Designing a minibinder against FlgN

Our target was the flagella synthesis protein FlgN from Salmonella typhimurium.

Target sequence: MTRLSEILDQMTTVLNDLKTVMDAEQQQLSVGQINGSQLQRITEEKSSLLATLDYLEQQRRLEQNAQRSANDDIAERWQAITEKTQHLRDLNQHNGWLLEGQIERNQQALEVLKPHQEPTLYGADGQTSVSHRGGKKISI

Starting binder sequence: SAEEADREYLAILEELKTIPIEEFDYEAASERVRSAPLTPEQRETLELFVERLRSQAEADRFIRRLQ

Backbone model:
């Protein structure tokens, strides 16, 4: 029951909370119309958890430098934290792709709202039939 | 003008899409959006994306520090 063990337990708890928030983030980015204030709230919670992880990592490094011993339990917990962090890296990258998709939809929505100034003969190439091109106005 | 705002909006969107996450600079991106001639709705949308990229960059930085 060392201070290092307590720090690792706290990091594990925060990583689990971060997973939950990133899953919610993924759902928000996957819907066709997102609520900006919901997404902003999720983003703020994600950033708060990441700040807590930064703090805990700094405390972990200080405590590890003060302790020379490595035992099997600490090493096992650290490996689990590292593996969970890599999973969250993959989830974060996937959510980044979904964010890019939202950016693309915003660009397309802007072009749909503009008056037809010229024919859009290059915007609709040989893509499979578009069933959702839409005429739907931009609204929250 | 509305055309100037649209051009700036699309330019900033393209910049946000193409910056490698390890090079993302929150303060510079936030200032870019703050100072651009944008409509209020365009500014709000870009601020949302900048905050999302900050969160993604913070996660990437944490992960790299562990490696």
């Amino acid at each position: 029951m060392t201070r290092l063990s307590e720090i690792l337990d706290q990091m594990t708890t925060v990583l689990n909370d971060l997973k939950t928030v990133m899953d919610a983030e993924q759902q928000q980015l996957s819907v066709g119309q997102i609520n900006g204030s919901q997404l902003q709230r999720i983003t703020e919670e994600k950033s708060s958890l990441l700040a807590t992880l930064d703090y805990l990592e700094q405390q972990r490094r200080l405590e590890q430098n003060a302790q020379r011993s490595a035992n099997d339990d600490i090493a096992e917990r650290w490996q689990a934290i590292t593996e969970k962090t890599q999973h969250l890296r993959d989830l974060n990258q996937h959510n980044g792709w979904l964010l890019e998709g939202q950016i693309e939809r915003n660009q397309q929505a802007l072009e749909v709202l503009k008056p037809h100034q010229e024919p859009t003969l290059y915007g609709a190439d040989g893509q499979t039939s578009v069933s959702h091109r839409g005429g739907k106005k931009i609204s929250i | 003008s509305a055309e100037e705002a649209d051009r700036e909006y699309l330019a900033i969107l393209e910049e946000l899409k193409t910056i490698p996450i390890e090079e993302f600079d929150y303060e510079a991106a936030s200032e870019r959006v703050r100072s651009a001639p944008l409509t209020p709705e365009q500014r709000e949308t870009l601020e949302l994306f900048v905050e999302r990229l900050r969160s993604q960059a913070e996660a990437d930085r944490f992960i790299r520090r562990l490696q």

Every structure and outcome here reflects a computer model's view of the interface, not a laboratory measurement.

We began with E58Q/A59Y, in the binder's third helix. E58 only grazed the target's S47 and L50, while A59 rested against L50. The pair seemed to leave predicted affinity about intact, so the starting design remained our reference, the best so far. Q58 now leaned on L50, and Y59 reached beyond it to the target's T85, L88 and R89. The binder also shifted and gave up contacts elsewhere, which may have cancelled any gain.

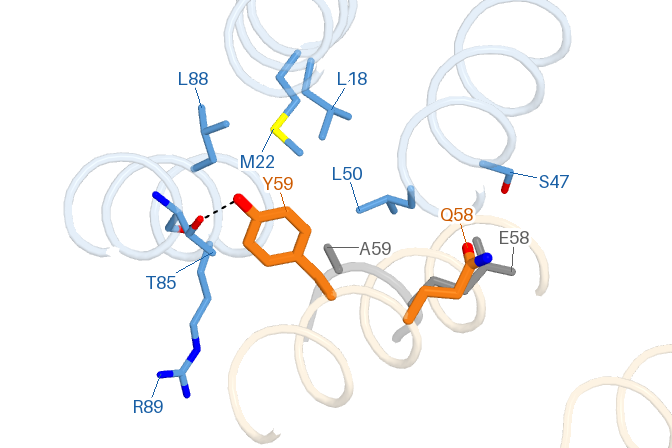
E58Q/A59Y is shown near the target's L50, T85, L88 and R89, with old side chains gray, new ones orange and target residues blue. Dashes in these pictures mark polar contacts in a single prediction; the discussion ignores those that don't recur across predictions.

Next came L53F/Q56H, in the same helix. L53 lay against the target's L99, and Q56 scarcely reached K46, N92, Q93 and G96. The computed verdict was that the pair seemed to help binding greatly, and it became the reference. F53 spanned the target's L99 and I103, while H56 hydrogen-bonded to N92 and sat against G96. Plausibly, one ring covered more hydrophobic surface and the other used the room beside a glycine, although we could not divide the credit.

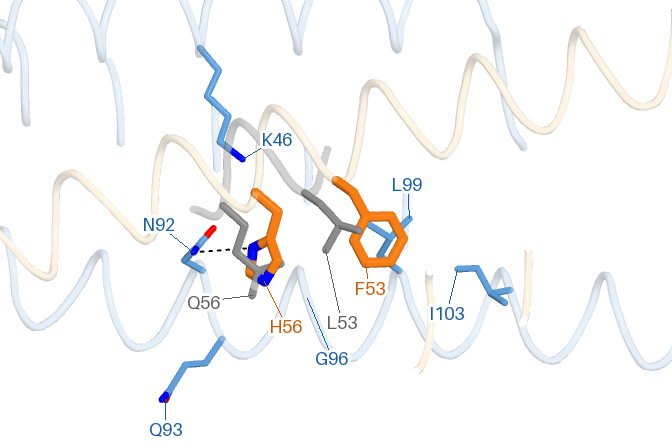
L53F/Q56H is shown with the target's N92, G96, L99 and I103.

In the binder's first helix we had L10V/L13F. L10 touched the target's Q107 and L110, and L13 touched I103, N106 and Q107. Should these swaps be made, the prediction ran, recognition of the target would deteriorate sharply, so we kept the reference. F13 held the same partners, but V10 lost Q107, the binder's D6 and Y9 left L110, and Y9 lost its hydrogen bond to N106. Shrinking one leucine while enlarging the other may have unseated the helix.

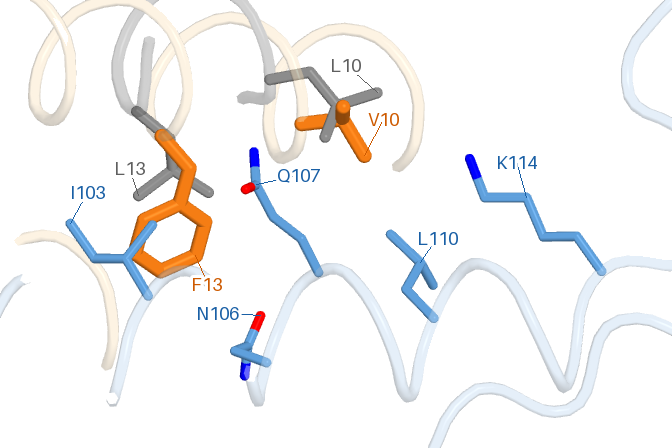
L10V/L13F is shown with the target's I103, N106, Q107 and L110.

H56N/Q67R replaced the histidine lying against the target's N92 and G96, and the terminal glutamine hydrogen-bonded to its R89. Once this mutant was considered, binding was expected to stay roughly level with the reference, which we retained. N56 still hydrogen-bonded to N92, suggesting that a small amide could stand in for the ring. R67 put a positive charge near R89, though any separate cost was hidden within the pair.

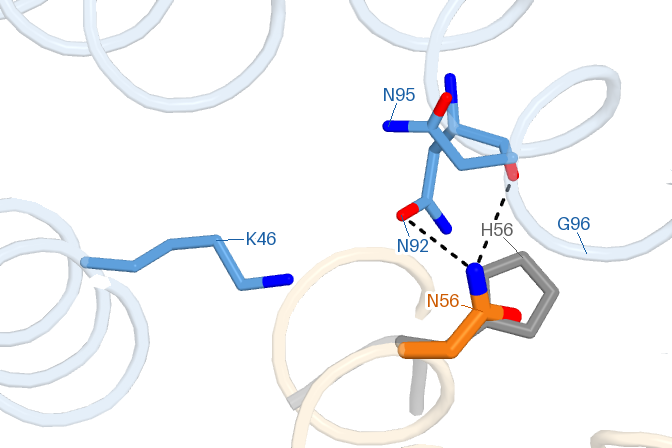
H56N is shown with the target's K46, N92, N95 and G96.

F53M/H56Y changed the rings covering the target's L99 and I103 and its N92 and G96, respectively. Following these swaps, the modeled complex was far less stable, and neither was kept. M53 had no lasting contact. Y56 touched a broader patch and hydrogen-bonded to the target's E25, but lacked the side-chain bond to N92. The binder shifted, and its Y9 left N106 and L110. A lost hydrophobic anchor, an oversized ring or both could have been responsible.

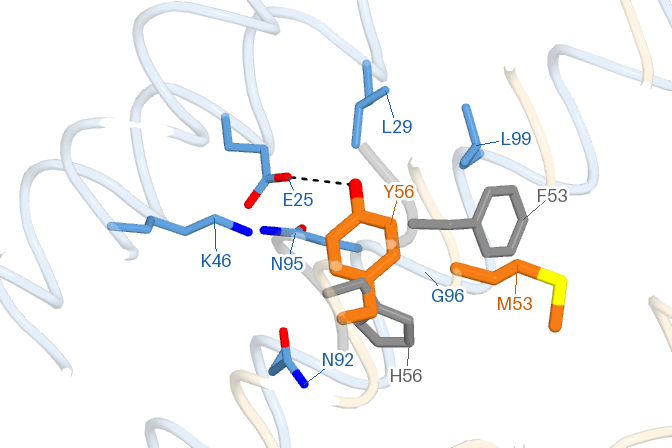
F53M/H56Y is shown with the target's E25, N92, G96 and L99.

Then came L46A, at a third-helix position with no persistent target contact. This swap appeared, when modeled, to enhance binding, and it joined the reference. A46 made no lasting contact either, and the binder's L13 and L48 slipped off the target's I103 and G36. The contacts did not explain the gain.

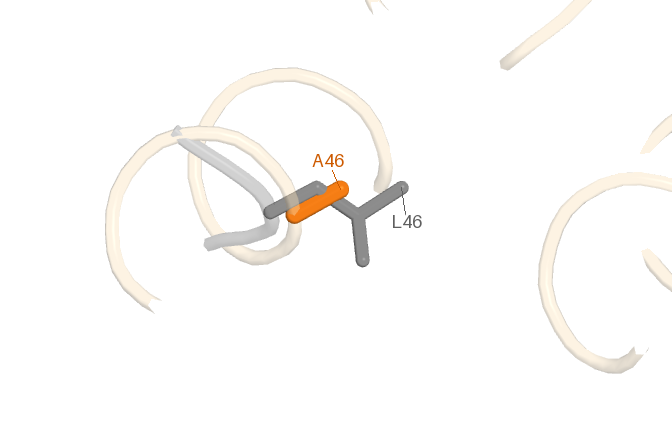
L46A is shown with no target residue close enough to draw.

L48E put an acid in place of a binder leucine resting on the target's L39. It seemed to leave predicted affinity essentially intact, and the reference stood. E48 still touched L39 and also reached I34, so perhaps the carbon stem of glutamate supplied enough of the packing.

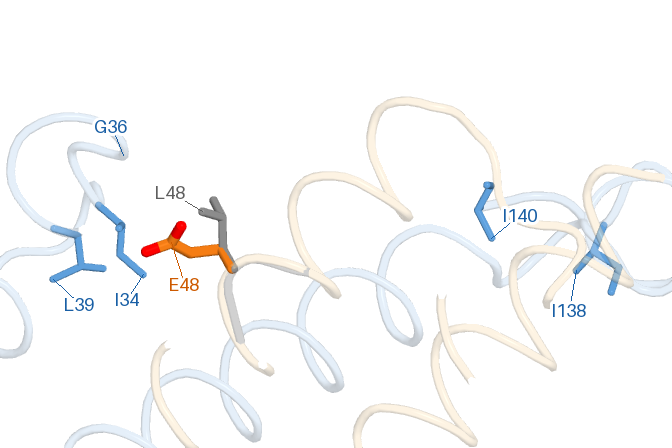
L48E is shown with the target's I34, G36 and L39.

In E41N/H56E, the binder's E41 had only brushed the target's R133 to G135, whereas H56 engaged N92 and G96. The model's comment was that this pair seemed to hurt binding badly, and we left it behind. N41 found no regular partner, and E56 held N92 only through a backbone hydrogen bond. Losing the side-chain bond to N92 was the likelier cause, though neither swap was tested alone.

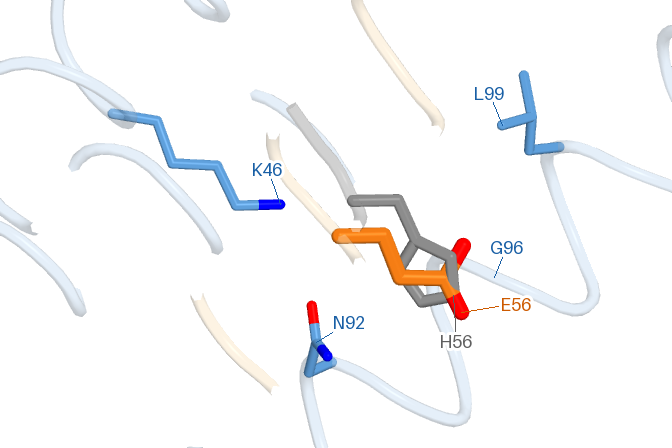
H56E is shown with the target's K46, N92, G96 and L99.

E41V/S55W changed that same peripheral glutamate, along with a serine hydrogen-bonded to the target's K46. Were both swaps made, recognition was predicted to deteriorate severely, so the reference stayed. V41 met the target's V130, and W55 spread across V21, E25, I42, T43 and K46. Meanwhile the binder's D6 and Y9 lost L110, and its F49 lost N106. Making room for tryptophan may have cost more valuable contacts elsewhere.

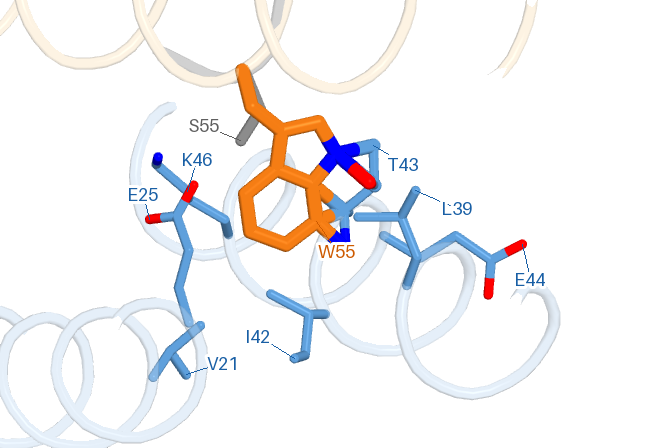
S55W is shown with the target's V21, E25, I42, T43 and K46.

Back in the first helix, we had K17S. The lysine lay along the target's E100 and I103, formed a salt bridge with E104 and hydrogen-bonded to Q107. With this mutant, binding was expected to decrease relative to the reference, and it was dropped. S17 hydrogen-bonded to E100, which apparently did not replace what the long, charged side chain offered in this setting.

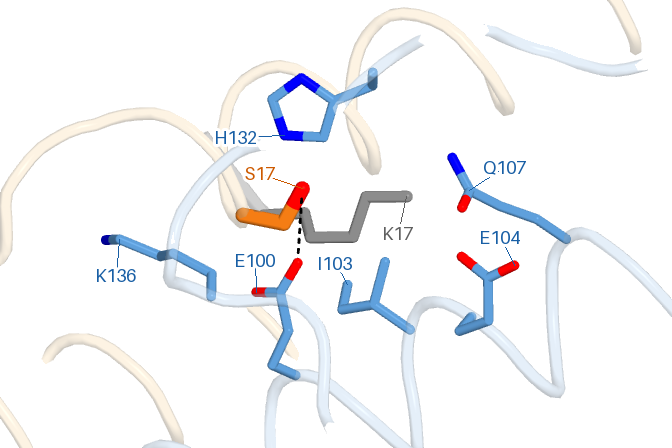
K17S is shown with the target's E100, I103, E104 and Q107.

K17G/R52A replaced that lysine together with a third-helix arginine lying on the target's L29, L39 and L99. Following these swaps, the predicted complex was slightly more stable, and this became the reference. G17 hardly touched the target and A52 kept only L99, but the binder's L13 regained I103 and its L48 settled onto G36 and Q40. Removing a bulky charge from among leucines may have outweighed losing the lysine, but R52A was never tested alone.

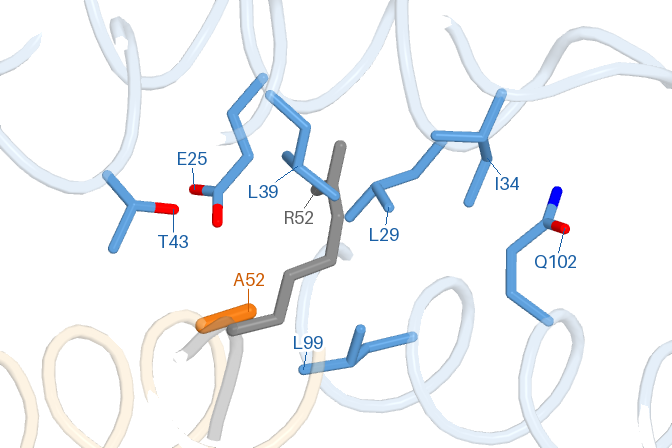
R52A is shown with the target's E25, L29, L39 and L99.

We turned to F49V/S55Q. The binder's F49 nestled among the target's L99, Q102, I103 and N106, and S55 touched K46. What was modeled here appeared to impair binding greatly, and the reference was unchanged. The binder could not be placed reliably, so there were no new contacts to read. Valine may have been too short for the ring's site, glutamine too long for the serine's, or both.

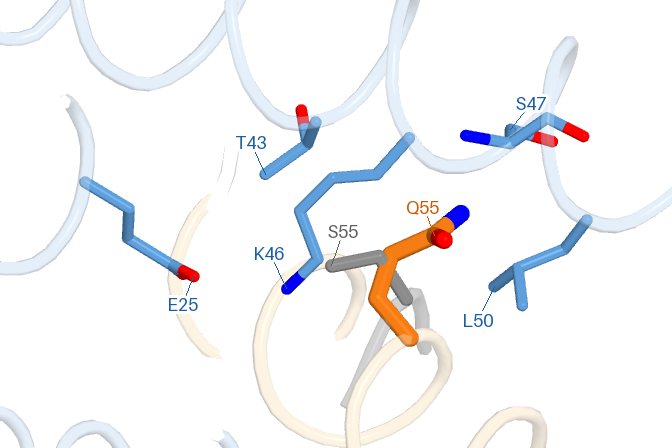
S55Q is shown with the target's T43, K46, S47 and L50.

L48F exchanged the binder leucine that now lay across the target's G36, L39 and Q40. It seemed to leave computed affinity much as it was, and we kept leucine. F48 touched the target's I34, L39 and A124, while contacts elsewhere came and went. Together with the earlier glutamate, this suggested a tolerant position.

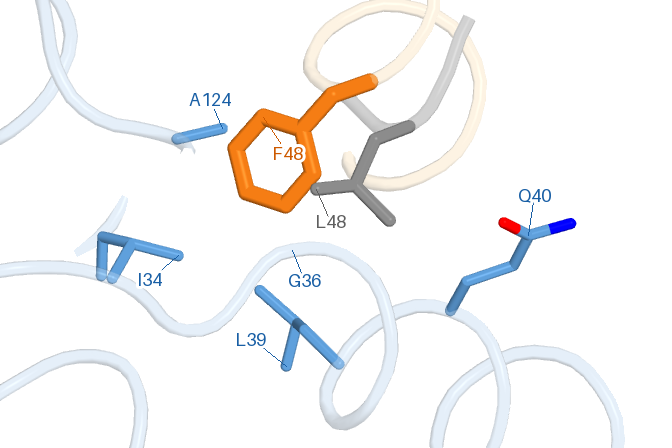
L48F is shown with the target's I34, G36, L39, Q40 and A124.

S55E changed only the binder serine beside the target's K46. The reading from the prediction was that it seemed to hurt binding, so serine stayed. E55 touched the target's T43, K46 and S47, but formed no salt bridge with the lysine. It hydrogen-bonded to S47, while the binder's E58 lost its own bond to that residue. As with tryptophan and glutamine, a larger side chain may have disturbed its surroundings.

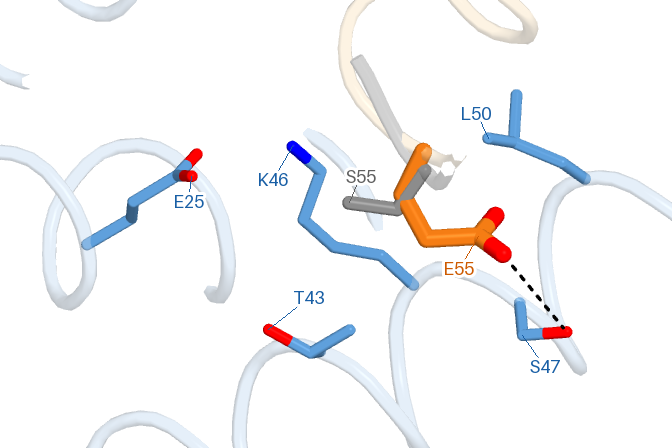
S55E is shown with the target's T43, K46 and S47.

The best design overall therefore carried K17G/L46A/R52A/L53F/Q56H. It was predicted to bind far better than the start, with a confidently modeled interface.

Final binder sequence: SAEEADREYLAILEELGTIPIEEFDYEAASERVRSAPLTPEQRETAELFVEAFRSHAEADRFIRRLQ

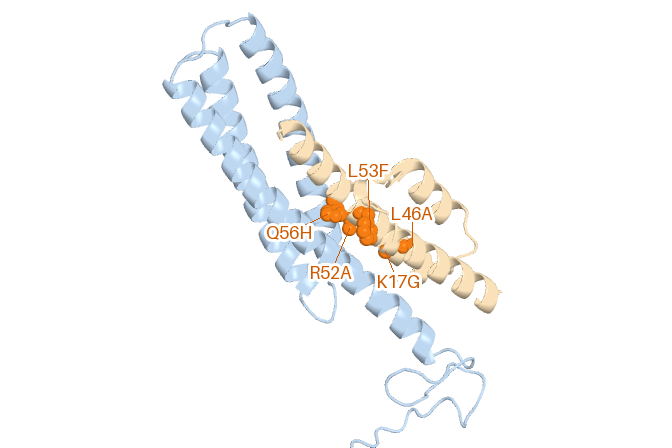
The whole final complex is shown with the target pale blue, the binder pale orange and side chains that differ from the start as orange spheres.

So what did FlgN want from a binder? The predictions favored a hydrophobic center, with the binder's aromatic F49 and F53 over the target's L99 and I103. Beside it, they favored a side chain at binder position 56 that could hydrogen-bond to N92, either histidine or asparagine. On the binder's first helix, they favored keeping Y9, L10 and L13 along the target's stretch from I103 to L110. These lessons came largely from paired swaps. Farther along, the binder's hydrophobic F62, I63 and L66 covered the target's L50, L53, W78 and T85, and R65 paired with D54, but none was varied.

The predictions also favored staying small in places, with serine at binder position 55, alanine at 46 and, more tentatively, alanine at 52 together with glycine at 17. Position 48 accepted quite different side chains. The things to avoid were enlarging 55, putting serine at 17 and, judging from pairs, removing the central rings or placing glutamate or tyrosine at 56. Above all, extra local contacts did not reliably improve predicted binding, and mutants that pulled the binder's D6 and Y9 off the target's L110 fared far worse.